The target is DNA-directed RNA polymerases I, II, and III subunit RPABC1.

Target sequence: MDDEAETYKLWRIRKTVLQMCHDRGYLVSQDELDQSLEQFKGVFGDKPSEGKPARSQLIVMVAHNDDPTDTLIVQFPDNPKIGVDPIKGFFKKMQGDAKNARIPHSILVVQIGLTPAARELIGELQNKKFSFEVFLESELLINITEHHLVPKHVILTPEEKQELLNR

Starting nanobody, numbered sequentially along the chain: QVQLQESGGGLVQAGGSLRLSCAASGYTGSAVLNGWYRQAPGKEREFVAAINRADKTAYADSVKGRFTISRDNAKNTVYLQMNSLKPEDTAVYYCAALYVRGDWGWYWGQGTQVTVSS

Predicted complex (target, then binder):
């Protein structure tokens, strides 16, 4: 995929992610929601083959409108397929410590997927106090019709949580 | 490296006002997200206010209508205007910022004491 097509793809994915955060009640400005492709290029660049941007630069961090201790981080790992070690690293940072804020919600946007061991680890790390969701980039491009997406590597999706609540 | 410095704390009578400042250095852009937290003795650190790069704000219920967060990007400074102060607002106030520079992270100031006497 050439740099122009990749830049367009990254812009679309990030725009979808920001809308999803906003729909979930997180503080996202209208300017962020409405960022044009040209504005994206101005901030992040248009040469992803040269690391402009690297995927890791696309990070989103937001706090909930009603409870800003309810924070959500969205990460875009540079590695196409994610193993156990990056997942352990992400989770360790989310737990916080005496001097760092805890981050209860994480979304990981992956290019190819997770190794089987990484998928199993995510399942083990989930609990009521943490949410760790995974989306494939391809899933975020295909279903831009306002339908909720089902994360490929998340223990509970919004739809699954709704089913639990209805039971 | 990013460093945050709070100022403007002190002793104030109930019903009074204070303005806290949080100056950032070591980074020339605005933070992705700024916030204020506070910690009273024997209690956990609690959220007070947040502001994003588009100046959208959020507040803890206990301070809504009394506290205002704002930002001056030219000075790399975030403010917390605290009005109608109550003894319950007595705490060490910490500013926090999310910066992305090679990796992501929250940065915290050292804190500034606010004491509200009755």
């Amino acid at each position: 995929m050439d740099d122009e097509a990749e830049t367009y793809k990254l812009w679309r994915i990030r725009k979808t992610v920001l809308q999803m955060c906003h729909d979930r009640g997180y503080l996202v400005s209208q300017d962020e929601l409405d960022q044009s492709l040209e504005q994206f290029k101005g901030v992040f660049g248009d040469k992803p083959s040269e690391g402009k941007p690297a995927r890791s630069q696309l990070i989103v961090m937001v706090a909930h409108n009603d409870d800003p201790t309810d924070t959500l981080i969205v990460q875009f790992p540079d590695n196409p397929k994610i193993g156990v070690d990056p997942i352990k690293g992400f989770f360790k940072k989310m737990q916080g410590d005496a001097k760092n804020a805890r981050i209860p919600h994480s979304i990981l946007v992956v290019q190819i997927g997770l190794t089987p061991a990484a998928r199993e680890l995510i399942g083990e790390l989930q609990n009521k106090k943490f949410s760790f969701e995974v989306f494939l980039e391809s899933e975020l491009l295909i279903n831009i019709t306002e339908h909720h997406l089902v994360p490929k590597h998340v223990i509970l999706t919004p739809e699954e949580k709704q089913e639990l609540l209805n039971r | 490296q990013v460093q945050l410095q709070e100022s403007g704390g002190g002793l104030v009578q109930a019903g009074g006002s204070l303005r806290l400042s949080c100056a950032a250095s070591g980074y020339t852009g605005s933070a992705v997200l700024n916030g204020w937290y506070r910690q009273a003795p024997g209690k956990e650190r609690e959220f007070v206010a947040a502001i994003n790069r588009a100046d959208k704000t959020a507040y803890a219920d206990s301070v809504k209508g009394r506290f205002t967060i704002s930002r001056d990007n030219a000075k790399n400074t975030v403010y917390l205007q605290m009005n109608s102060l109550k003894p319950e607002d007595t705490a060490v106030y910490y500013c926090a910022a999310l910066y992305v520079r090679g990796d992501w992270g929250w940065y915290w100031g050292q804190g500034t004491q606010v004491t509200v006497s009755s």

All structures and effects on binding described here are computational predictions, not measurements.

## Mutant 1: Ala58 to Gly

The replacement Ala58 to Gly removes a methyl group from the binder's CDR2. The starting design has no reliable placement on the target, so Ala58 has no assignable contacts. In terms of predicted binding, this is a step backward. The mutant cannot be placed reliably either, which leaves the decline unexplained.

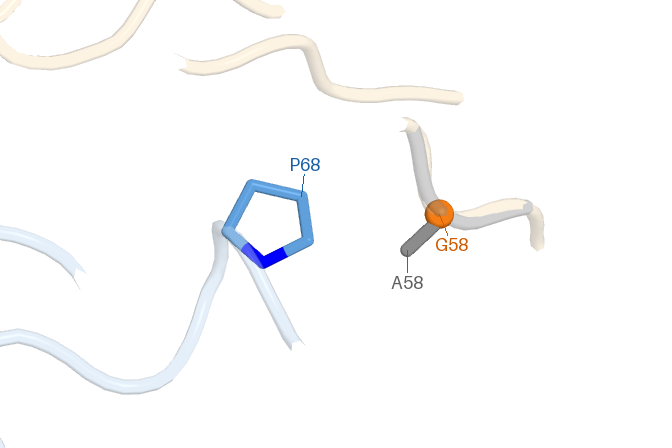
Ala58 to Gly near target Pro68, with the old binder laid onto the new pose, the old side chain in gray, the new in orange and target residues in blue. Only one of the repeated predictions is pictured each time, with dashes for its possible hydrogen bonds; the text goes by what most predictions agree on, which may be fewer bonds.

## Mutant 2: Ala54 to Asp, Ala58 to Ile, Trp104 to Phe

This mutant combines Ala54 to Asp and Ala58 to Ile in CDR2 with Trp104 to Phe in CDR3, again with no known contacts beforehand. With these replacements introduced, we expect looser binding than from the starting design. The pose remains uncertain, and the loss cannot be traced to any one change.

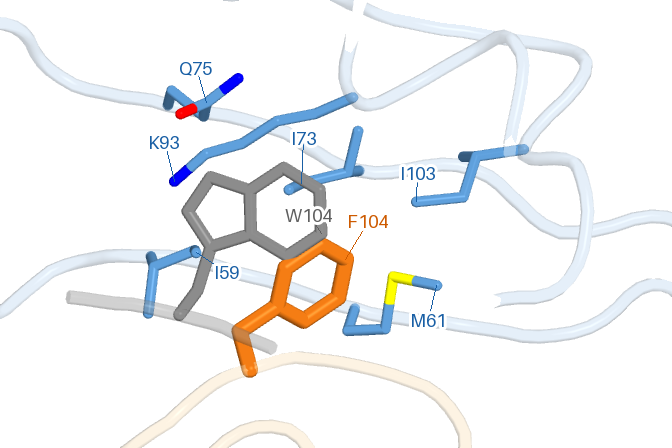
Trp104 to Phe, with target Ile59, Met61, Ile73, Gln75, Lys93 and Ile103.

## Mutant 3: Leu33 to Val, Lys56 to Met, Val100 to Pro

Each binding loop receives a replacement: Leu33 to Val in CDR1, Lys56 to Met in CDR2 and Val100 to Pro in CDR3. None of the old residues has established contacts. In short, the prediction is much better binding, and this mutant becomes the best design so far.

The binder now adopts a well-defined pose. Val33 rests on target Pro68, Met56 lies against target Asp66, and Pro100 grazes target Ile59 and Met61. The smaller valine may fit better against the target's loop, and proline may stiffen CDR3, but the individual contributions cannot be separated.

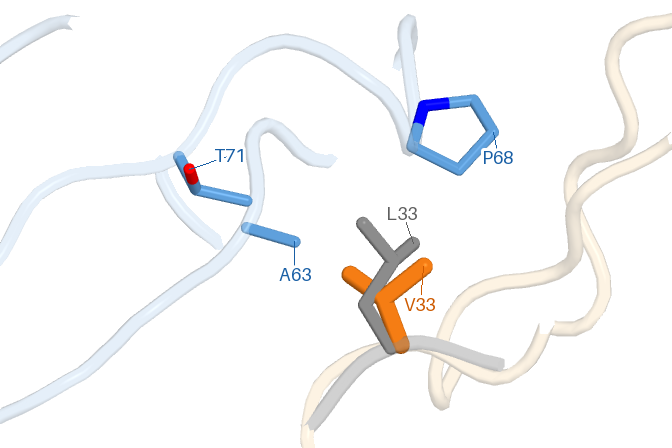
Leu33 to Val, with target Ala63, Pro68 and Thr71 and the old binder laid onto the new pose.

## Mutant 4: Asp103 to Asn

Asp103 to Asn neutralizes a CDR3 residue that forms a salt bridge with Lys93, on a target helix. With this replacement, the binder is predicted to track the best design so far closely, and Asp103 is kept.

Asn103 hydrogen-bonds to the same lysine. Elsewhere, binder Arg101 approaches the like-charged target Arg14, and binder Trp104 loses contact with target Gln75. The negative charge at position 103 appears dispensable.

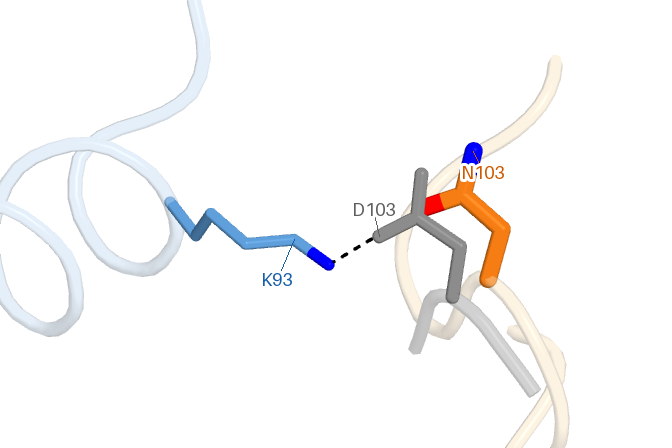
Asp103 to Asn, with target Lys93.

## Mutant 5: Leu98 to Tyr

Leu98 to Tyr alters a CDR3 residue nestled against target Met61, Thr71 and Ile103. Predicted affinity is greatly diminished relative to the best design so far. The mutant no longer docks reliably, so its contacts cannot be assigned. A rigid ring with a polar hydroxyl probably does not fit the largely nonpolar site that accommodates leucine.

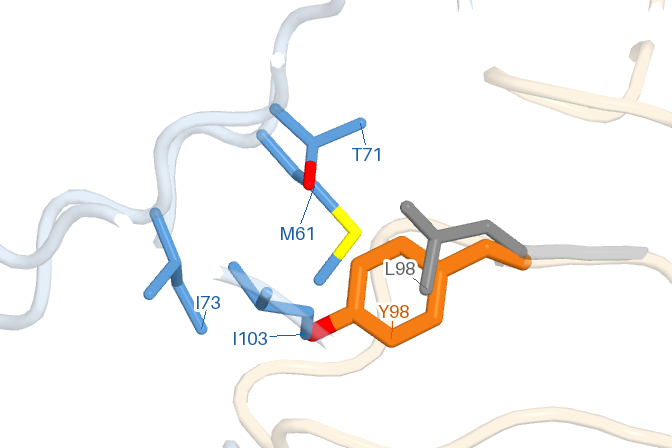
Leu98 to Tyr, with target Met61, Thr71, Ile73 and Ile103 and the mutant laid onto the earlier design's pose.

## Mutant 6: Val32 to Phe

Binder Val32, in CDR1, lies along the target strand formed by Met61, Val62 and Ala63. Once Val32 to Phe is introduced, the nanobody is modelled as a much weaker binder.

Phe32 touches the same strand, but binder Val33 leaves target Pro68, and binder Asn52 loses its hydrogen bonds to the backbone of target His64 and Asn65. The added bulk seems to push neighboring binder residues away from the target's loop.

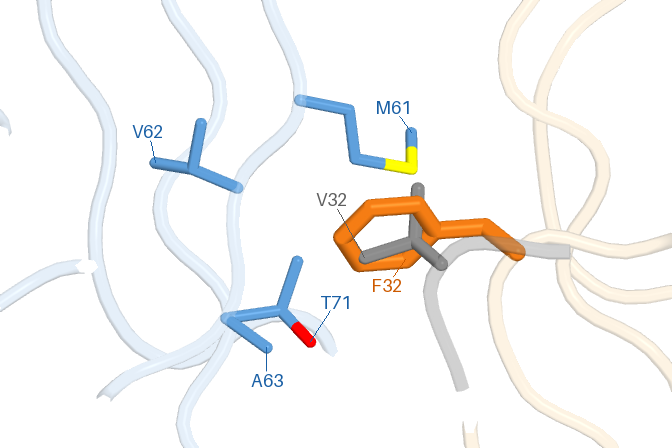
Val32 to Phe, with target Met61, Val62, Ala63 and Thr71.

## Mutant 7: Asp103 to Trp

Asp103 to Trp puts a large aromatic side chain in place of the binder's salt-bridge partner for target Lys93. For predicted binding, this is neither a gain nor a loss, and the best design so far is unchanged. Trp103 only brushes the lysine. Since tryptophan and asparagine are both tolerated, the salt bridge probably contributes little.

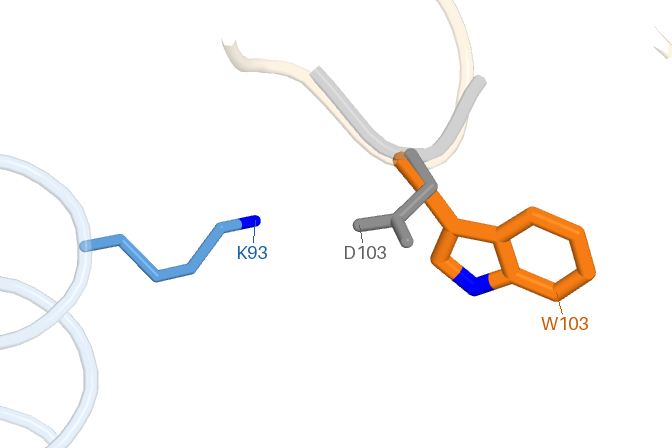
Asp103 to Trp, with target Lys93.

## Mutant 8: Trp106 to Leu

Binder Trp106, in CDR3, rests against target Ala101. If we introduce Trp106 to Leu, the model shows much looser binding.

Leu106 still reaches Ala101, but hydrogen bonds disappear between binder Tyr37 and the backbone of target Asn100, and between the backbone of binder Trp104 and target Lys93. The broad indole ring may brace the surrounding interface in a way that leucine cannot.

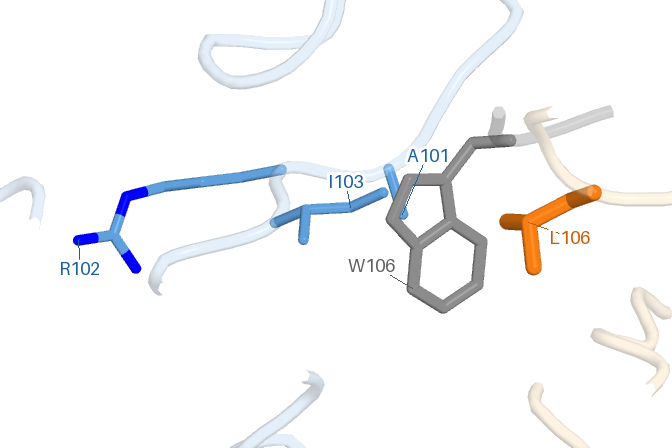
Trp106 to Leu, with target Ala101, Arg102 and Ile103.

## Mutant 9: Tyr99 to Asp

Tyr99 to Asp places a small acidic side chain at a CDR3 position that makes only marginal contact with target Met61. The computed verdict is likely better binding, and Asp99 is carried forward into the new best design so far.

Asp99 is just as peripheral to Met61, and a salt bridge between binder Glu44 and target Lys99 is lost. The contacts do not account for the gain.

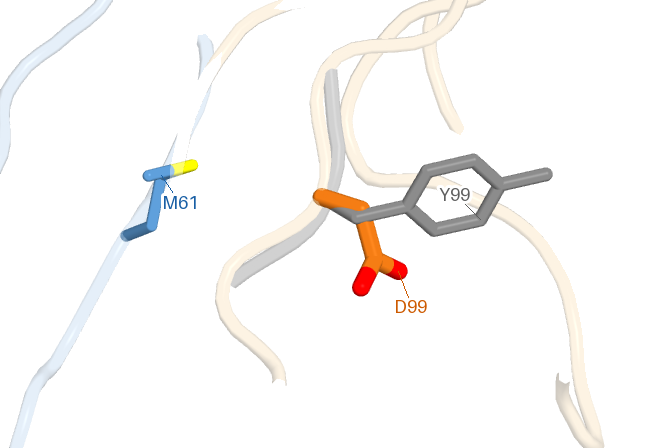
Tyr99 to Asp, with target Met61.

## Mutant 10: Thr57 to Ser, Pro100 to Thr, Asp103 to Glu

This mutant joins Thr57 to Ser in CDR2 with Pro100 to Thr and Asp103 to Glu in CDR3. Beforehand, Thr57 skims target Pro68, Pro100 sits against target Met61, and Asp103 pairs with target Lys93. With all three included, the binder is expected to perform about as well as the best design so far, and none is adopted.

Each new residue reproduces its predecessor's contact, including the salt bridge. Proline therefore seems not to be essential at position 100, at least in this combination.

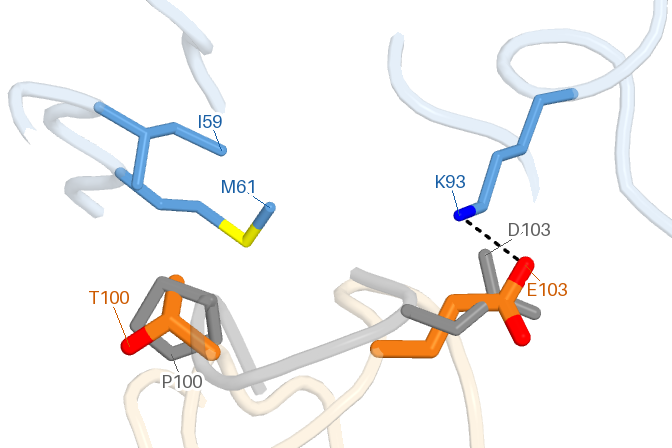
Pro100 to Thr and Asp103 to Glu, with target Ile59, Met61 and Lys93.

## Mutant 11: Leu98 to Ile

Leu98 to Ile moves the branch point of the binder side chain that contacts target Met61, Thr71 and Ile103. Computed affinity falls far below that of the best design so far.

Ile98 retains only Met61. Binder Tyr37 no longer packs against target Asn100 and Ala101, and binder Met56 leaves target Asn65. New contacts, from binder Trp106 to target Asn100 and from binder Trp108 to target Lys99, evidently do not compensate. Taken with the tyrosine result, this suggests that the site needs leucine's shape as well as its hydrophobicity.

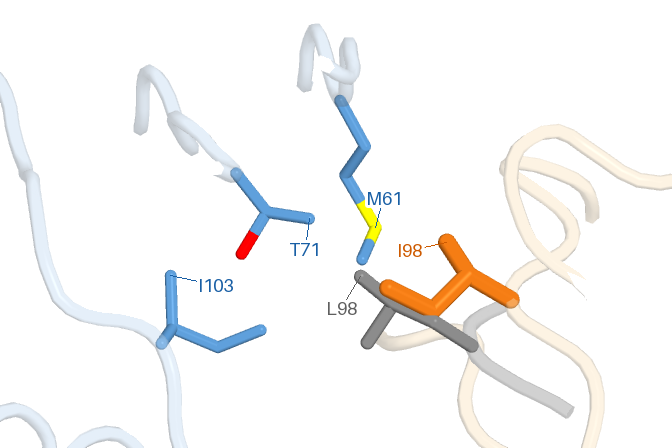
Leu98 to Ile, with target Met61, Thr71 and Ile103.

## Mutant 12: Val32 to Leu

Val32 to Leu lengthens the CDR1 side chain facing target Met61, Val62 and Ala63. With this change, the nanobody becomes a weaker binder in the prediction.

Leu32 keeps those contacts, but binder Asn52 loses its hydrogen bond to the backbone of target Asn65. This resembles a milder form of the phenylalanine result and suggests that there is little room beyond valine.

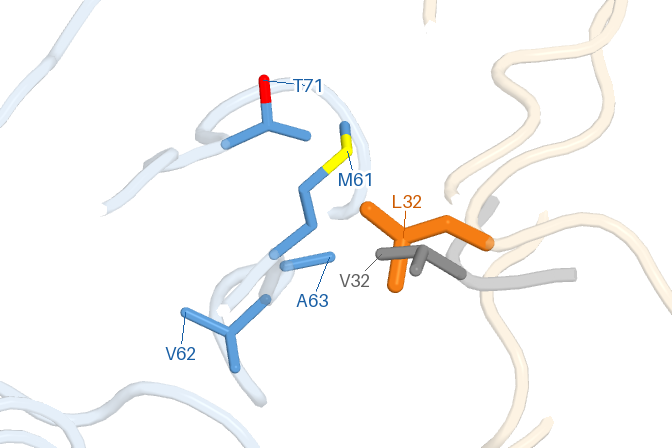
Val32 to Leu, with target Met61, Val62, Ala63 and Thr71.

## Mutant 13: Ala58 to Glu

Binder Ala58 now rests on target Pro68. In terms of modelled binding, Ala58 to Glu is neither an advance nor a setback relative to the best design so far, and alanine stays.

Glu58 keeps Pro68 and extends to target Thr69, but brings its negative charge near target Asp67. The extra packing and the repulsion may roughly cancel.

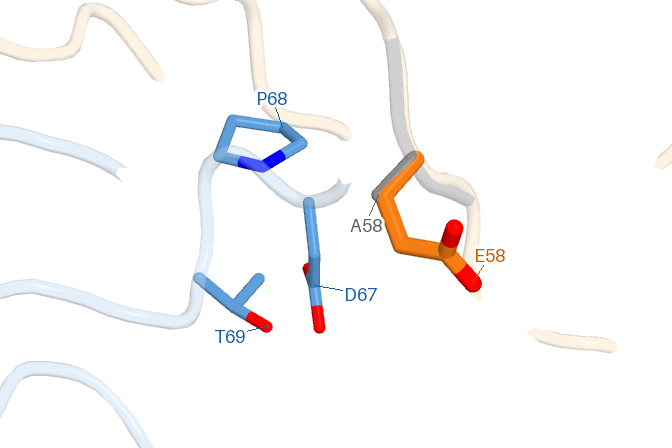
Ala58 to Glu, with target Asp67, Pro68 and Thr69.

## Mutant 14: Val32 to Phe, Pro100 to Ala, Trp104 to Phe

The replacements are Val32 to Phe, Pro100 to Ala and Trp104 to Phe. Binder Val32 contacts target Met61, Val62 and Ala63, while Pro100 contacts Met61. Binder Trp104 spreads across target Ile59, Met61, Ile73, Gln75, Lys93 and Ile103, and its backbone hydrogen-bonds to Lys93. When these replacements are introduced together, we see much looser predicted binding.

No dependable pose remains. Phe32 is already strongly unfavorable alone and could explain the decline. A smaller ring at position 104 may also cover the target's nonpolar surface less fully, but that effect is not isolated.

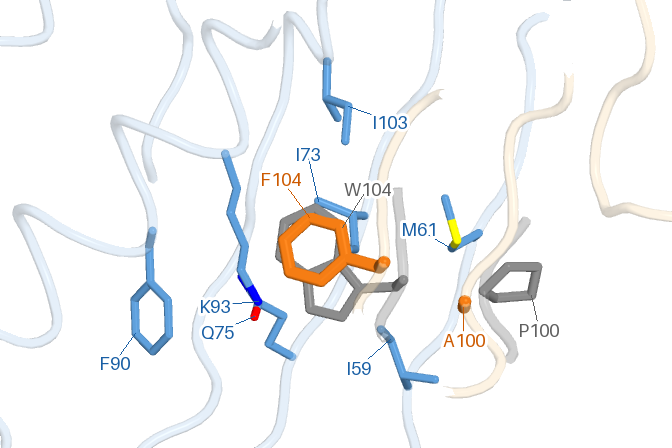
Trp104 to Phe and Pro100 to Ala, with target Ile59, Met61, Ile73, Gln75, Phe90, Lys93 and Ile103.

## Mutant 15: Ile51 to Leu

Ile51 to Leu changes a CDR2 residue that only grazes target Pro68. In brief, better binding is predicted, and the replacement is kept.

Leu51 remains at the margin of Pro68, while binder framework residue Trp108 gains packing and a hydrogen bond with target Asp97. A small adjustment of the pose could be responsible, though the local contacts offer no direct explanation.

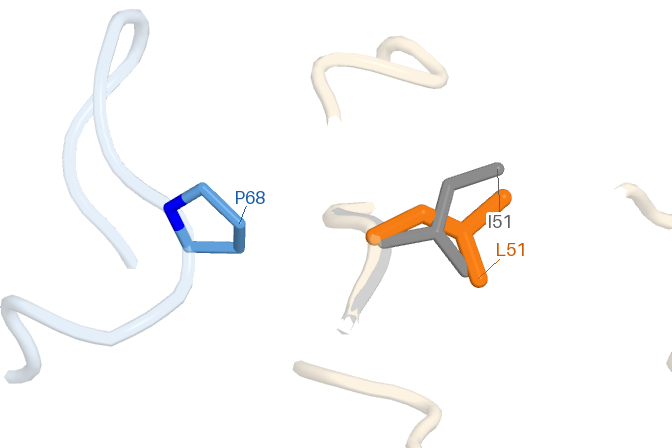
Ile51 to Leu, with target Pro68.

## Overall best design

Mutant 15 is the best design overall, with a confidently modelled interface and far better predicted binding than the start. It carries Leu33 to Val, Ile51 to Leu, Lys56 to Met, Tyr99 to Asp and Val100 to Pro.

Final sequence: QVQLQESGGGLVQAGGSLRLSCAASGYTGSAVVNGWYRQAPGKEREFVAALNRADMTAYADSVKGRFTISRDNAKNTVYLQMNSLKPEDTAVYYCAALDPRGDWGWYWGQGTQVTVSS

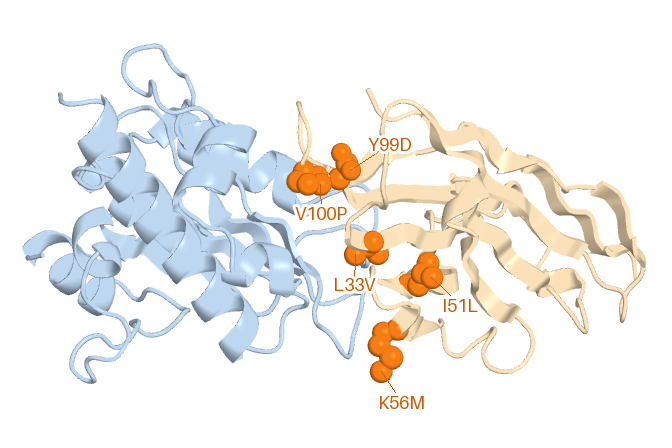
The final complex, with the target in pale blue, the binder in pale orange and the side chains that differ from the start as orange spheres.

## What the predictions favor

The predictions favor closely fitted nonpolar side chains on the target surface around Met61 and Ile103. The binder's position 98 prefers leucine, position 32 a compact valine and position 106 a broad tryptophan ring. Binder Trp104 covers much of this surface, although its replacement is never tested alone.

Against the target's loop from His64 to Pro68, the favored binder presents Val33, Ala50, Met56 and Ala58 for packing and Asn52 for backbone hydrogen bonds. Its framework residues Tyr37, Phe47 and Trp108 engage the target's loop from Asp97 to Ala101. Binder Asp99 and Leu51 each improve the prediction despite little direct contact, whereas position 103 accepts acidic, neutral polar and aromatic side chains.

The changes to avoid are added bulk at binder position 32, tyrosine or isoleucine at 98, and leucine at 106. These can disturb modelled contacts well beyond the replaced residue, even when its own contacts survive.